# Reading the Interface Between a Minibinder and a Bacillus Hydrolase

A strand's backbone needs hydrogen-bond partners in exact register, while nonpolar side chains need to be covered by something of matching shape. This site presents both demands side by side, and one small protein has to meet them together. The target is an alpha/beta hydrolase family protein from Bacillus, possibly just one domain of it, and the binder has 83 residues.

Target sequence: MGGFISSGAFIKDSKIDALININGSGAWITSEEVFQKQGSNISNEIHMIRKMDPIQSIERIHNRPMLLLHGASDTVISPLGQQTFYEKVQSHYQNTPSNITFMLYQNINHSISISMIEKVVNWLDEQFILHS

Starting binder: MRRVRVKRERRRGREARPELRREGEIPSDFSPRERVEIVVAVLVDLLADRFPNLEFSVEVNDDPENLSLLVGPDPDLPRPRVR

In silico complex, binder last:
């Protein structure tokens, strides 16, 4: 349950400067509903997921940088969860829209592609570069 | 670019794999955890090369294709590291 836990840690600990989440979910209730409808193996931690769901504490994010990447064809963890989360937190980024990015990768299922890795590096350049 | 050398000292004590330069090709006998370790090692090496002063940690989980990277002070443990 790493991706769910890291999103919770990001919200809970203001000392963390940024979060990059690949193929995870920030709105875990939506992902739970998709998994249940598909008959997928959801972990026995469903009650923990609802308790730790980042969407319940989005005000703690402020406008800290976030990069959310997802395979558009992902049938293991639906991209709907990250998309819903992105839509819910956008109001916190009205004055800093470049601090958050959500990107769907067409034809990518539940996997980490080279393009995603390249996006991580380039995004970090934009957010934290001192050598431009 | 992708001049990849494994930088070990992962935030969760995960070990780097010797096959970390095999991007995009992971033998089918690799466990899900071994697959994620390969991806993590590649990512760590790229970031260390490009951003030598960036502090970050990678969350390793049971799902090898679901990764989180946290930028900032090590959230796991206080350890000897560059700030």
């Amino acid at each position: 349950m790493g991706g769910f836990i890291s999103s919770g840690a990001f919200i809970k600990d203001s000392k963390i400067d940024a979060l990059i989440n690949i193929n995870g979910s920030g709105a875990w209730i939506t992902s739970e509903e998709v998994f249940q409808k598909q008959g997928s193996n959801i972990s026995n931690e469903i009650h923990m997921i609802r308790k730790m769901d980042p969407i319940q504490s989005i005000e703690r994010i402020h406008n800290r940088p976030m990069l959310l990447l997802h395979g558009a064809s992902d049938t293991v963890i639906s991209p709907l969860g990250q998309q819903t989360f992105y839509e819910k937190v956008q109001s916190h980024y009205q004055n800093t829209p470049s601090n958050i990015t959500f990107m769907l990768y067409q034809n990518i299922n539940h996997s980490i592609s080279i393009s995603m890795i390249e996006k991580v590096v380039n995004w970090l350049d934009e957010q934290f570069i001192l050598h431009s | 670019m992708r001049r990849v050398r494994v930088k070990r000292e992962r935030r969760r004590g995960r070990e780097a794999r010797p096959e970390l330069r095999r991007e995009g090709e992971i033998p089918s006998d690799f466990s899900p955890r071994e697959r994620v370790e390969i991806v993590v090692a590649v990512l760590v090496d790229l970031l260390a090369d490009r951003f030598p002063n960036l502090e970050f940690s990678v969350e390793v989980n049971d799902d090898p294709e679901n990764l989180s990277l946290l930028v900032g002070p090590d959230p796991d443990l206080p350890r000897p590291r560059v700030r």

All structures here are computed, and each effect comes from comparing predicted interfaces, so nothing has been measured.

At the start, the binder's third strand pairs through L67, L69 and V71 with the target strand running from D17 to I22. The binder's second helix and the following loop cover target I112, V121, L124 and F128. Each mutant is made from the best design so far, called the incumbent, and compared with it. Edits always refer to binder residues.

## 1. P64Q/L67I

What impact does P64Q/L67I have on predicted binding strength? It increases, and this mutant becomes the incumbent.

In the loop before the binder's third strand, P64 only grazes target I112, whereas Q64 rests against target I77. Binder I67 keeps leucine's backbone pairing with target I22 and its packing on I112. Removing proline may free the loop, and isoleucine generally suits strands, but either edit could be responsible.

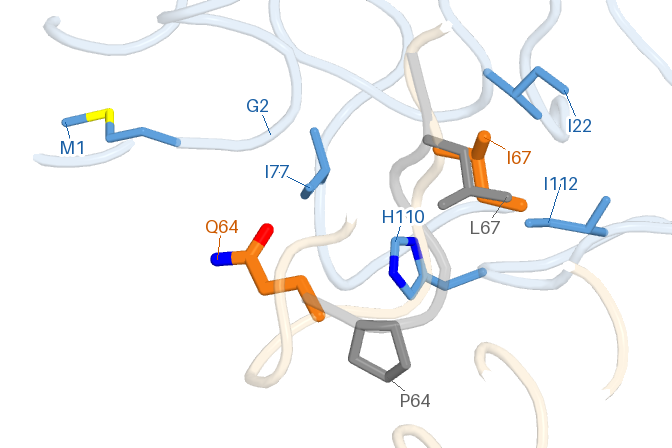
L67I and P64Q near target I22, I77 and I112, with old side chains gray, new ones orange and target residues blue. Throughout, dashed lines are the polar contacts of just the one model drawn; some don't hold up in repeat predictions, and the text doesn't count them.

## 2. L54Y/E65H/L69M

Is L54Y/E65H/L69M bad news for predicted binding? Yes, very bad, and the incumbent stays.

In the incumbent, loop residue L54 lies on target F128, E65 lies on target H110, and L69 both pairs with and packs against target I20. The mutant has no reliable docked position, so there are no new contacts to explain the loss.

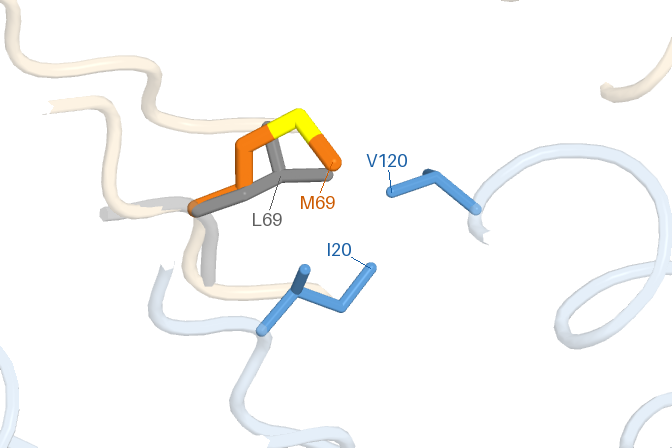
L69M beside target I20 and V120.

## 3. L46Y/L69A/V71M

True or false: relative to the incumbent, L46Y/L69A/V71M is predicted to favor binding. False; it strongly disfavors binding.

The edits remove a helix leucine that covers target V121 and alter the paired strand opposite target I20, D17 and A18. Alanine offers less nonpolar surface, and methionine lacks valine's strand-favoring branch. Both could matter, but no dependable complex emerges to show it.

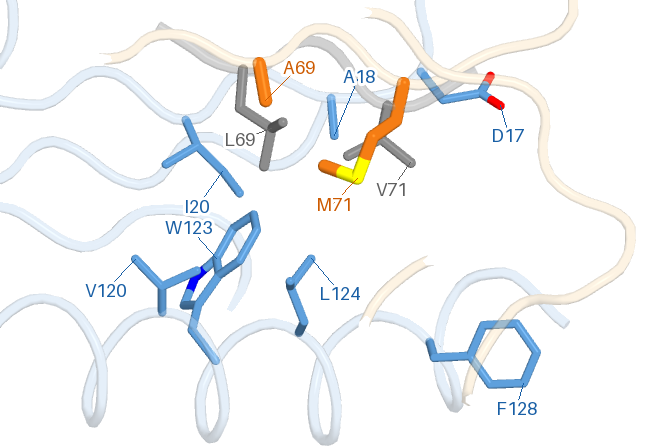
V71M and L69A among target A18, I20, L124 and F128.

## 4. L46I/N61I/L69R

True or false: L46I/N61I/L69R would boost predicted affinity. False; it falls sharply.

Binder L46 covers target V121, while N61, in the second strand, merely brushes target M1 and G2. Arginine at 69 brings a charge to where leucine meets nonpolar target I20. That is a plausible liability, although the mutant's placement is too uncertain to check.

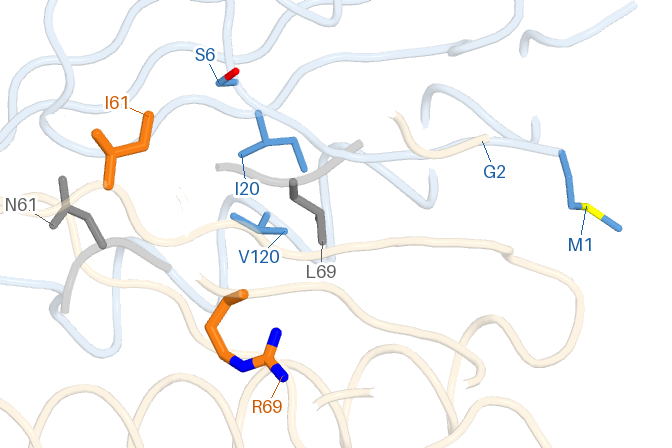
N61I and L69R with target M1, G2, I20 and V120.

## 5. E59D/E65A/P73Y

Would you expect E59D/E65A/P73Y to loosen the modelled hold? Yes, it loosens, and the edits are dropped.

Binder E59, in the second strand, hydrogen-bonds to target S6. The shorter D59 loses that link and lies against target G2. The binder shifts, with A65 making a backbone hydrogen bond to target N23, and Y73 leaving proline's partner, target K15, for D17 and F128. These new contacts apparently fail to make up for the old arrangement.

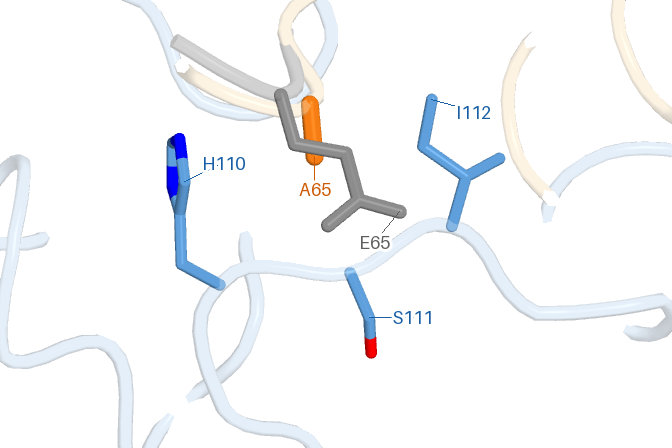
E65A next to target H110, S111 and I112.

## 6. N61F/N66L/L69F

Does the N61F/N66L/L69F mutant hold the target more tightly in the prediction? Seemingly not; its grip loosens greatly.

Binder F61 settles on target M1 and G2, L66 adds target H110 to asparagine's contact with N23, and F69 reaches target V120 while still pairing with I20. Binder E59 loses its bond to the backbone of target S6. The added packing does not explain the result, and it shows that touching more need not mean fitting better.

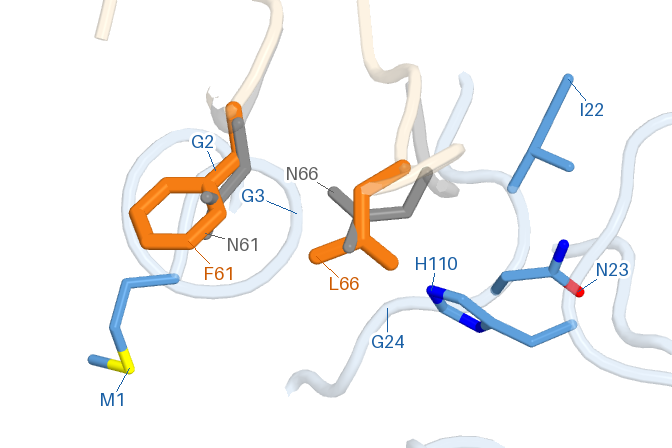
N66L and N61F near target M1, G2, N23 and H110.

## 7. N61L/E65L/V71H

How does N61L/E65L/V71H affect computed binding strength? It decreases steeply.

Leucines replace polar residues near target G2 and H110. Histidine replaces the strand valine that pairs with target D17 and A18 and packs on F128. A bulky polar ring may suit that spot poorly, but the prediction finds no convincing way to dock this mutant.

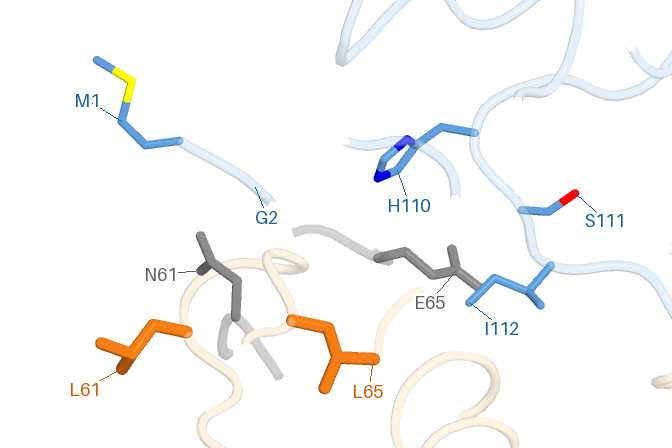
E65L and N61L laid onto the earlier design's pose, near target M1, G2 and H110.

## 8. E23L/V36L/E65L

May I ask whether E23L/V36L/E65L is bad news for predicted binding? No, it is good news, and this mutant takes over as the incumbent.

In the binder's first helix, E23 has no lasting contact, but L23 packs on target I114, and neighboring binder L20 now meets target I117 and E118. L36 in the second helix just reaches target I112, and L65 makes a backbone hydrogen bond to target H110. Covering more of the target's nonpolar helix probably helps, though no edit is isolated. E65L also appears in mutant 7, so it does not doom a design by itself.

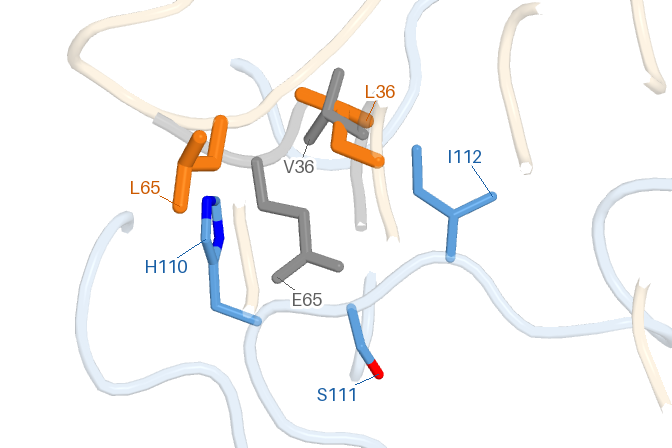
E65L and V36L beside target H110, S111 and I112.

## 9. L23V/E59Q/L69Y

True or false: compared with the incumbent, L23V/E59Q/L69Y favors binding in the model. False; it heavily disfavors it.

Binder V23 still covers target I114 and adds I117. Q59 gives up glutamate's hydrogen bond to target S6 and lies on G2, and binder N66 loses its bond to the backbone of target N23. Y69 keeps the pairing with target I20. The lost polar links or a poorly fitting ring could account for the drop.

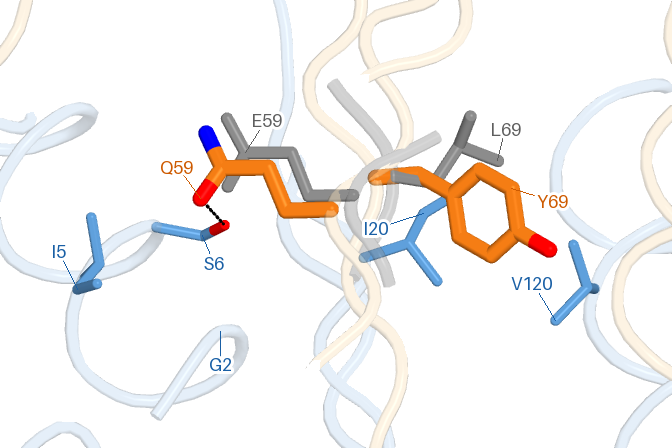
L69Y and E59Q with target G2, S6, I20 and V120.

## 10. L65I/I67E

True or false: L65I/I67E should raise predicted affinity. False; it goes far down.

Binder I65 loses the backbone hydrogen bond to target H110, and binder N66 its bond to target N23. E67 still pairs with target I22 and touches I112, but no longer packs on I22. A carboxylate beside these isoleucines probably sheds water without finding a compensating charge.

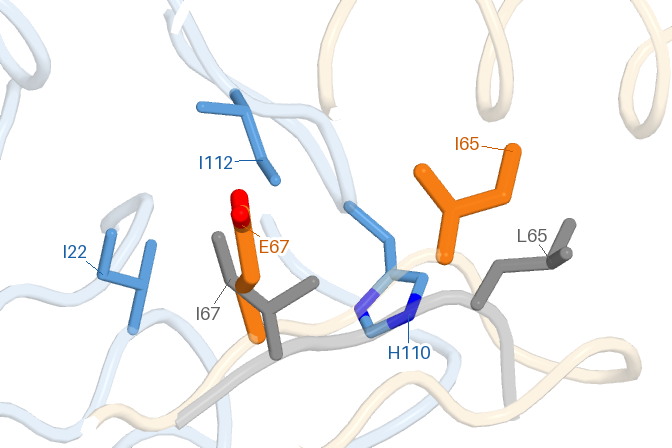
I67E and L65I near target I22, H110 and I112.

## 11. L23F/L47R/L69E

Should L23F/L47R/L69E weaken the predicted hold? Yes, severely.

Binder L23 covers target I114, L47 in the second helix lightly touches target L124, and L69 lies on target I20. The edits bring a ring and two charges to these nonpolar partners. The charges are reasonable suspects, but there is no trustworthy complex to inspect.

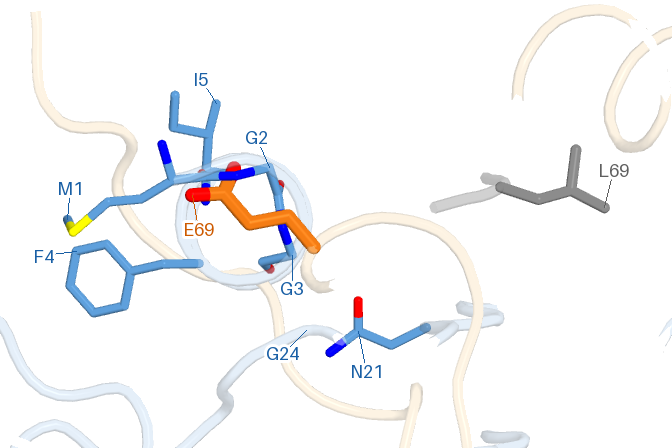
L69E laid onto the earlier design's pose, with target F4, I5 and N21 among the residues drawn.

## 12. S68V/L69N/V71G

Is the S68V/L69N/V71G mutant predicted to grip more tightly? Seemingly not; its grip is much looser.

All three edits fall in the binder's pairing strand. Valine removes the hydroxyl that bonds to target S6, asparagine makes the partner of target I20 polar, and glycine leaves no side chain for target A18 and F128. The strand may also become less stable, and the binder finds no settled position.

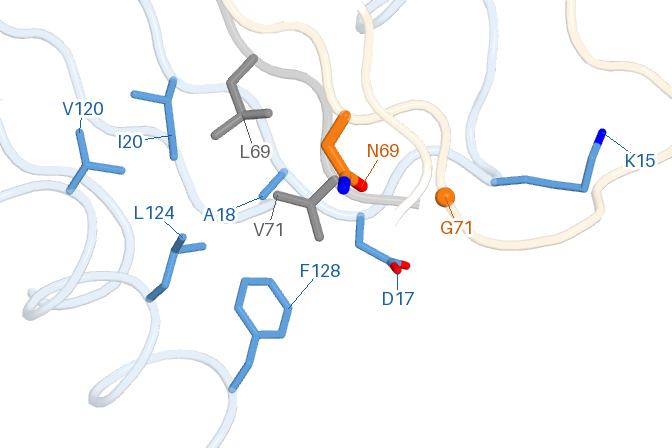
V71G and L69N laid onto the earlier design's pose, near target A18, I20 and F128.

## 13. L47K/V71I

What does L47K/V71I do to predicted binding strength? It lowers it drastically.

Binder K47 loses leucine's light touch on target L124, while I71 keeps its backbone pairing and now reaches L124. The binder shifts, pulling its L20 off target I117 and its V39 off target I112. Either the new charge or the extra bulk may disturb how its helices sit.

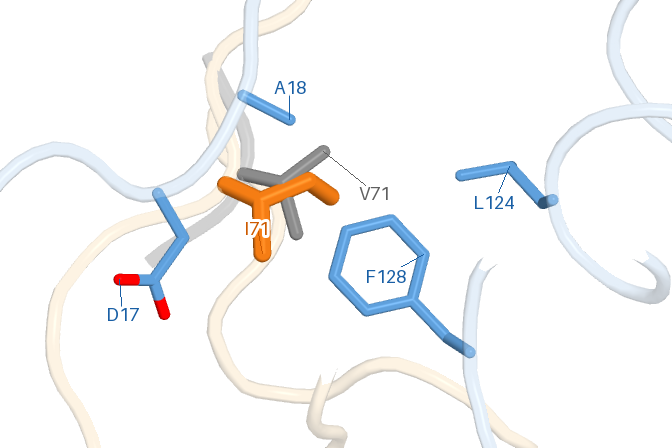
V71I among target D17, A18, L124 and F128.

## 14. L47M/F51W/L65Q

Does L47M/F51W/L65Q spell bad news for modelled binding? Yes, and the incumbent remains.

Binder M47 packs more fully on target L124, and Q65 preserves the backbone bond to target H110. In the loop after the second helix, W51 adds a hydrogen bond to target D125 but loses phenylalanine's contact with I129. That exchange may be unfavorable, though the contacts do not settle the cause.

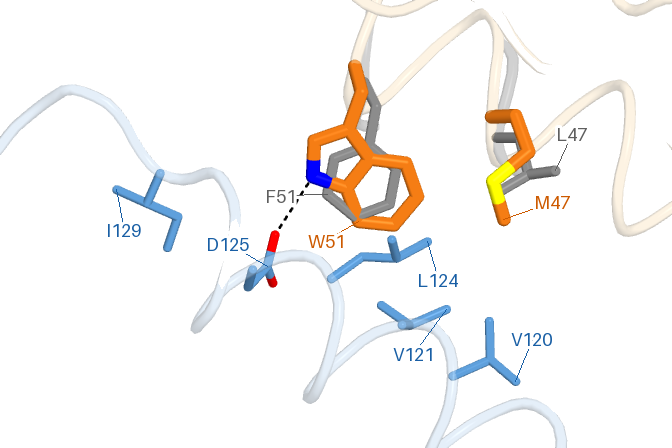
F51W and L47M against target V121, L124, D125 and I129.

## 15. N61D/L70M/G72V

True or false: N61D/L70M/G72V is expected to favor binding over the incumbent. True, and all three edits are carried forward.

Binder D61 adds a hydrogen bond to the backbone of target G2. M70 keeps leucine's packing on target I16 and L19. Where G72 hardly reaches target D17, V72 packs on I16 and may stiffen the strand. Binder N53 also gains a bond to the backbone of target H131, while binder R50 loses its salt bridge to target D125. The credit cannot be divided among the edits.

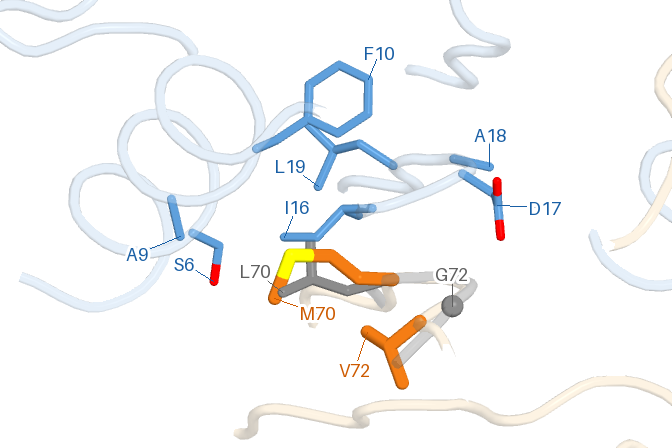
L70M and G72V near target I16, D17 and L19.

## 16. L36V/P73R/P80I

True or false: L36V/P73R/P80I would lift computed affinity. False; it drops a long way.

Binder R73 trades proline's contact with target K15 for a salt bridge to D17. However, I80 in the binder's tail loses proline's packing on target D17 and F128, and V36 no longer reaches target I112. The prolines may help hold the tail in shape, a role that a salt bridge would not replace.

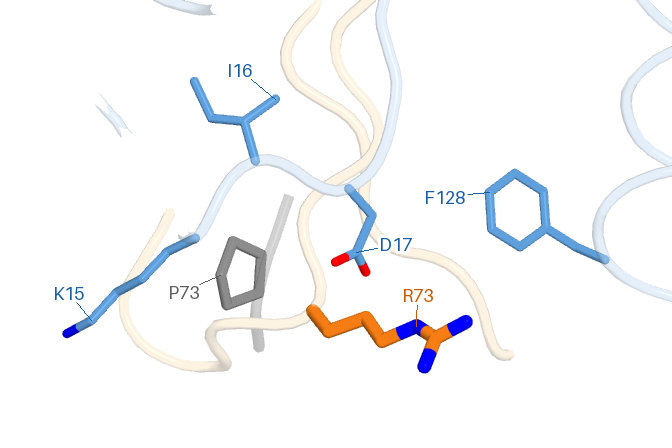
P73R beside target K15, D17 and F128.

## 17. M70L/P73Y

Would you expect M70L/P73Y to slacken the predicted hold? Yes, it does, so neither edit is kept.

Binder L70 stays on target I16 but exchanges L19 for S6. Y73 leaves target K15, makes a backbone bond to D17 and packs on F128. The binder's contacts with target L130 and H131 disappear. P73Y also features in the weaker mutant 5, which casts suspicion on it without isolating it.

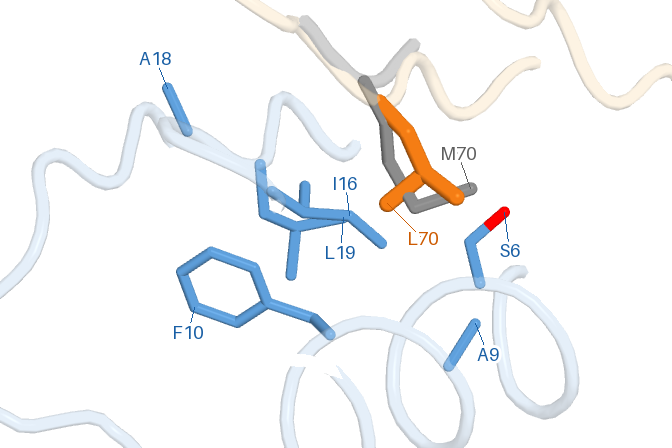
M70L among target S6, I16 and L19.

## 18. V39A/M70L/P73Y

Does the V39A/M70L/P73Y mutant cling more tightly in the model? Seemingly not; its grip is far looser, and the incumbent stands.

Binder L70 and Y73 behave much as before, although Y73 no longer packs on target F128. Only V39A, in the second helix, separates this mutant from the previous one, so it likely causes the steeper loss. Alanine still touches target I112 but presumably covers it less well than valine.

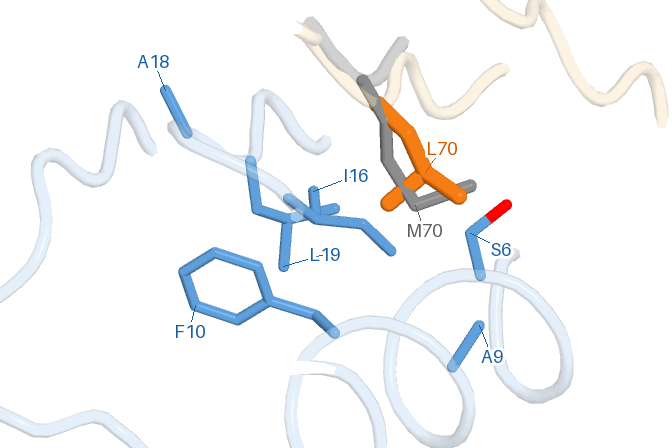
M70L with target S6, F10, I16 and L19.

## What this target wants

The best design is mutant 15, which carries E23L/V36L/N61D/P64Q/E65L/L67I/L70M/G72V. Its interface is confidently modelled, and it is predicted to bind far better than the start.

Final binder: MRRVRVKRERRRGREARPELRRLGEIPSDFSPRERLEIVVAVLVDLLADRFPNLEFSVEVDDDQLNISLMVVPDPDLPRPRVR

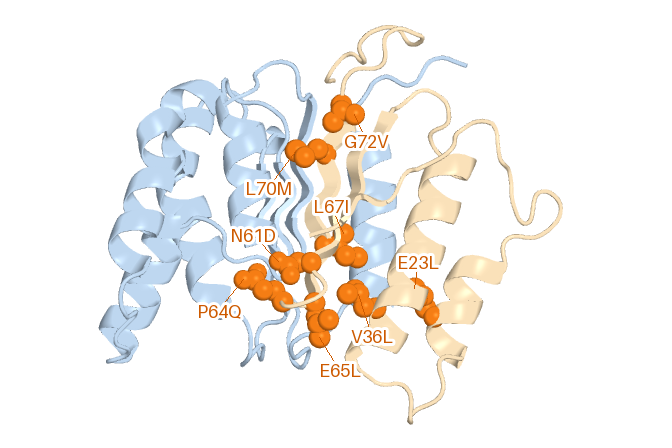
The whole final complex, with the target pale blue, the binder pale orange and side chains that differ from the start as orange spheres.

The predictions favor a binder strand paired with target D17 through I22 and lined with nonpolar side chains: I67, L69, M70, V71 and V72. Every mutant that replaces L69 or V71 fares far worse, even with similar residues, although each carries other edits too.

Beside that strand, they favor aliphatic binder residues at 20, 23, 39, 43 and 46 to cover target I112, I114, I117 and V121, with F51 over target L124. Polar groups do best with specific partners: binder E59 with target S6, D61 with the backbone of target G2, N66 with that of target N23, and S68 with target S6 and N21.

The predictions argue against charges at binder positions 47, 67 and 69, against shrinking V39, and against replacing the prolines at 73 and 80. Most of this evidence comes from combined edits, and an added contact alone is a poor guide to predicted affinity.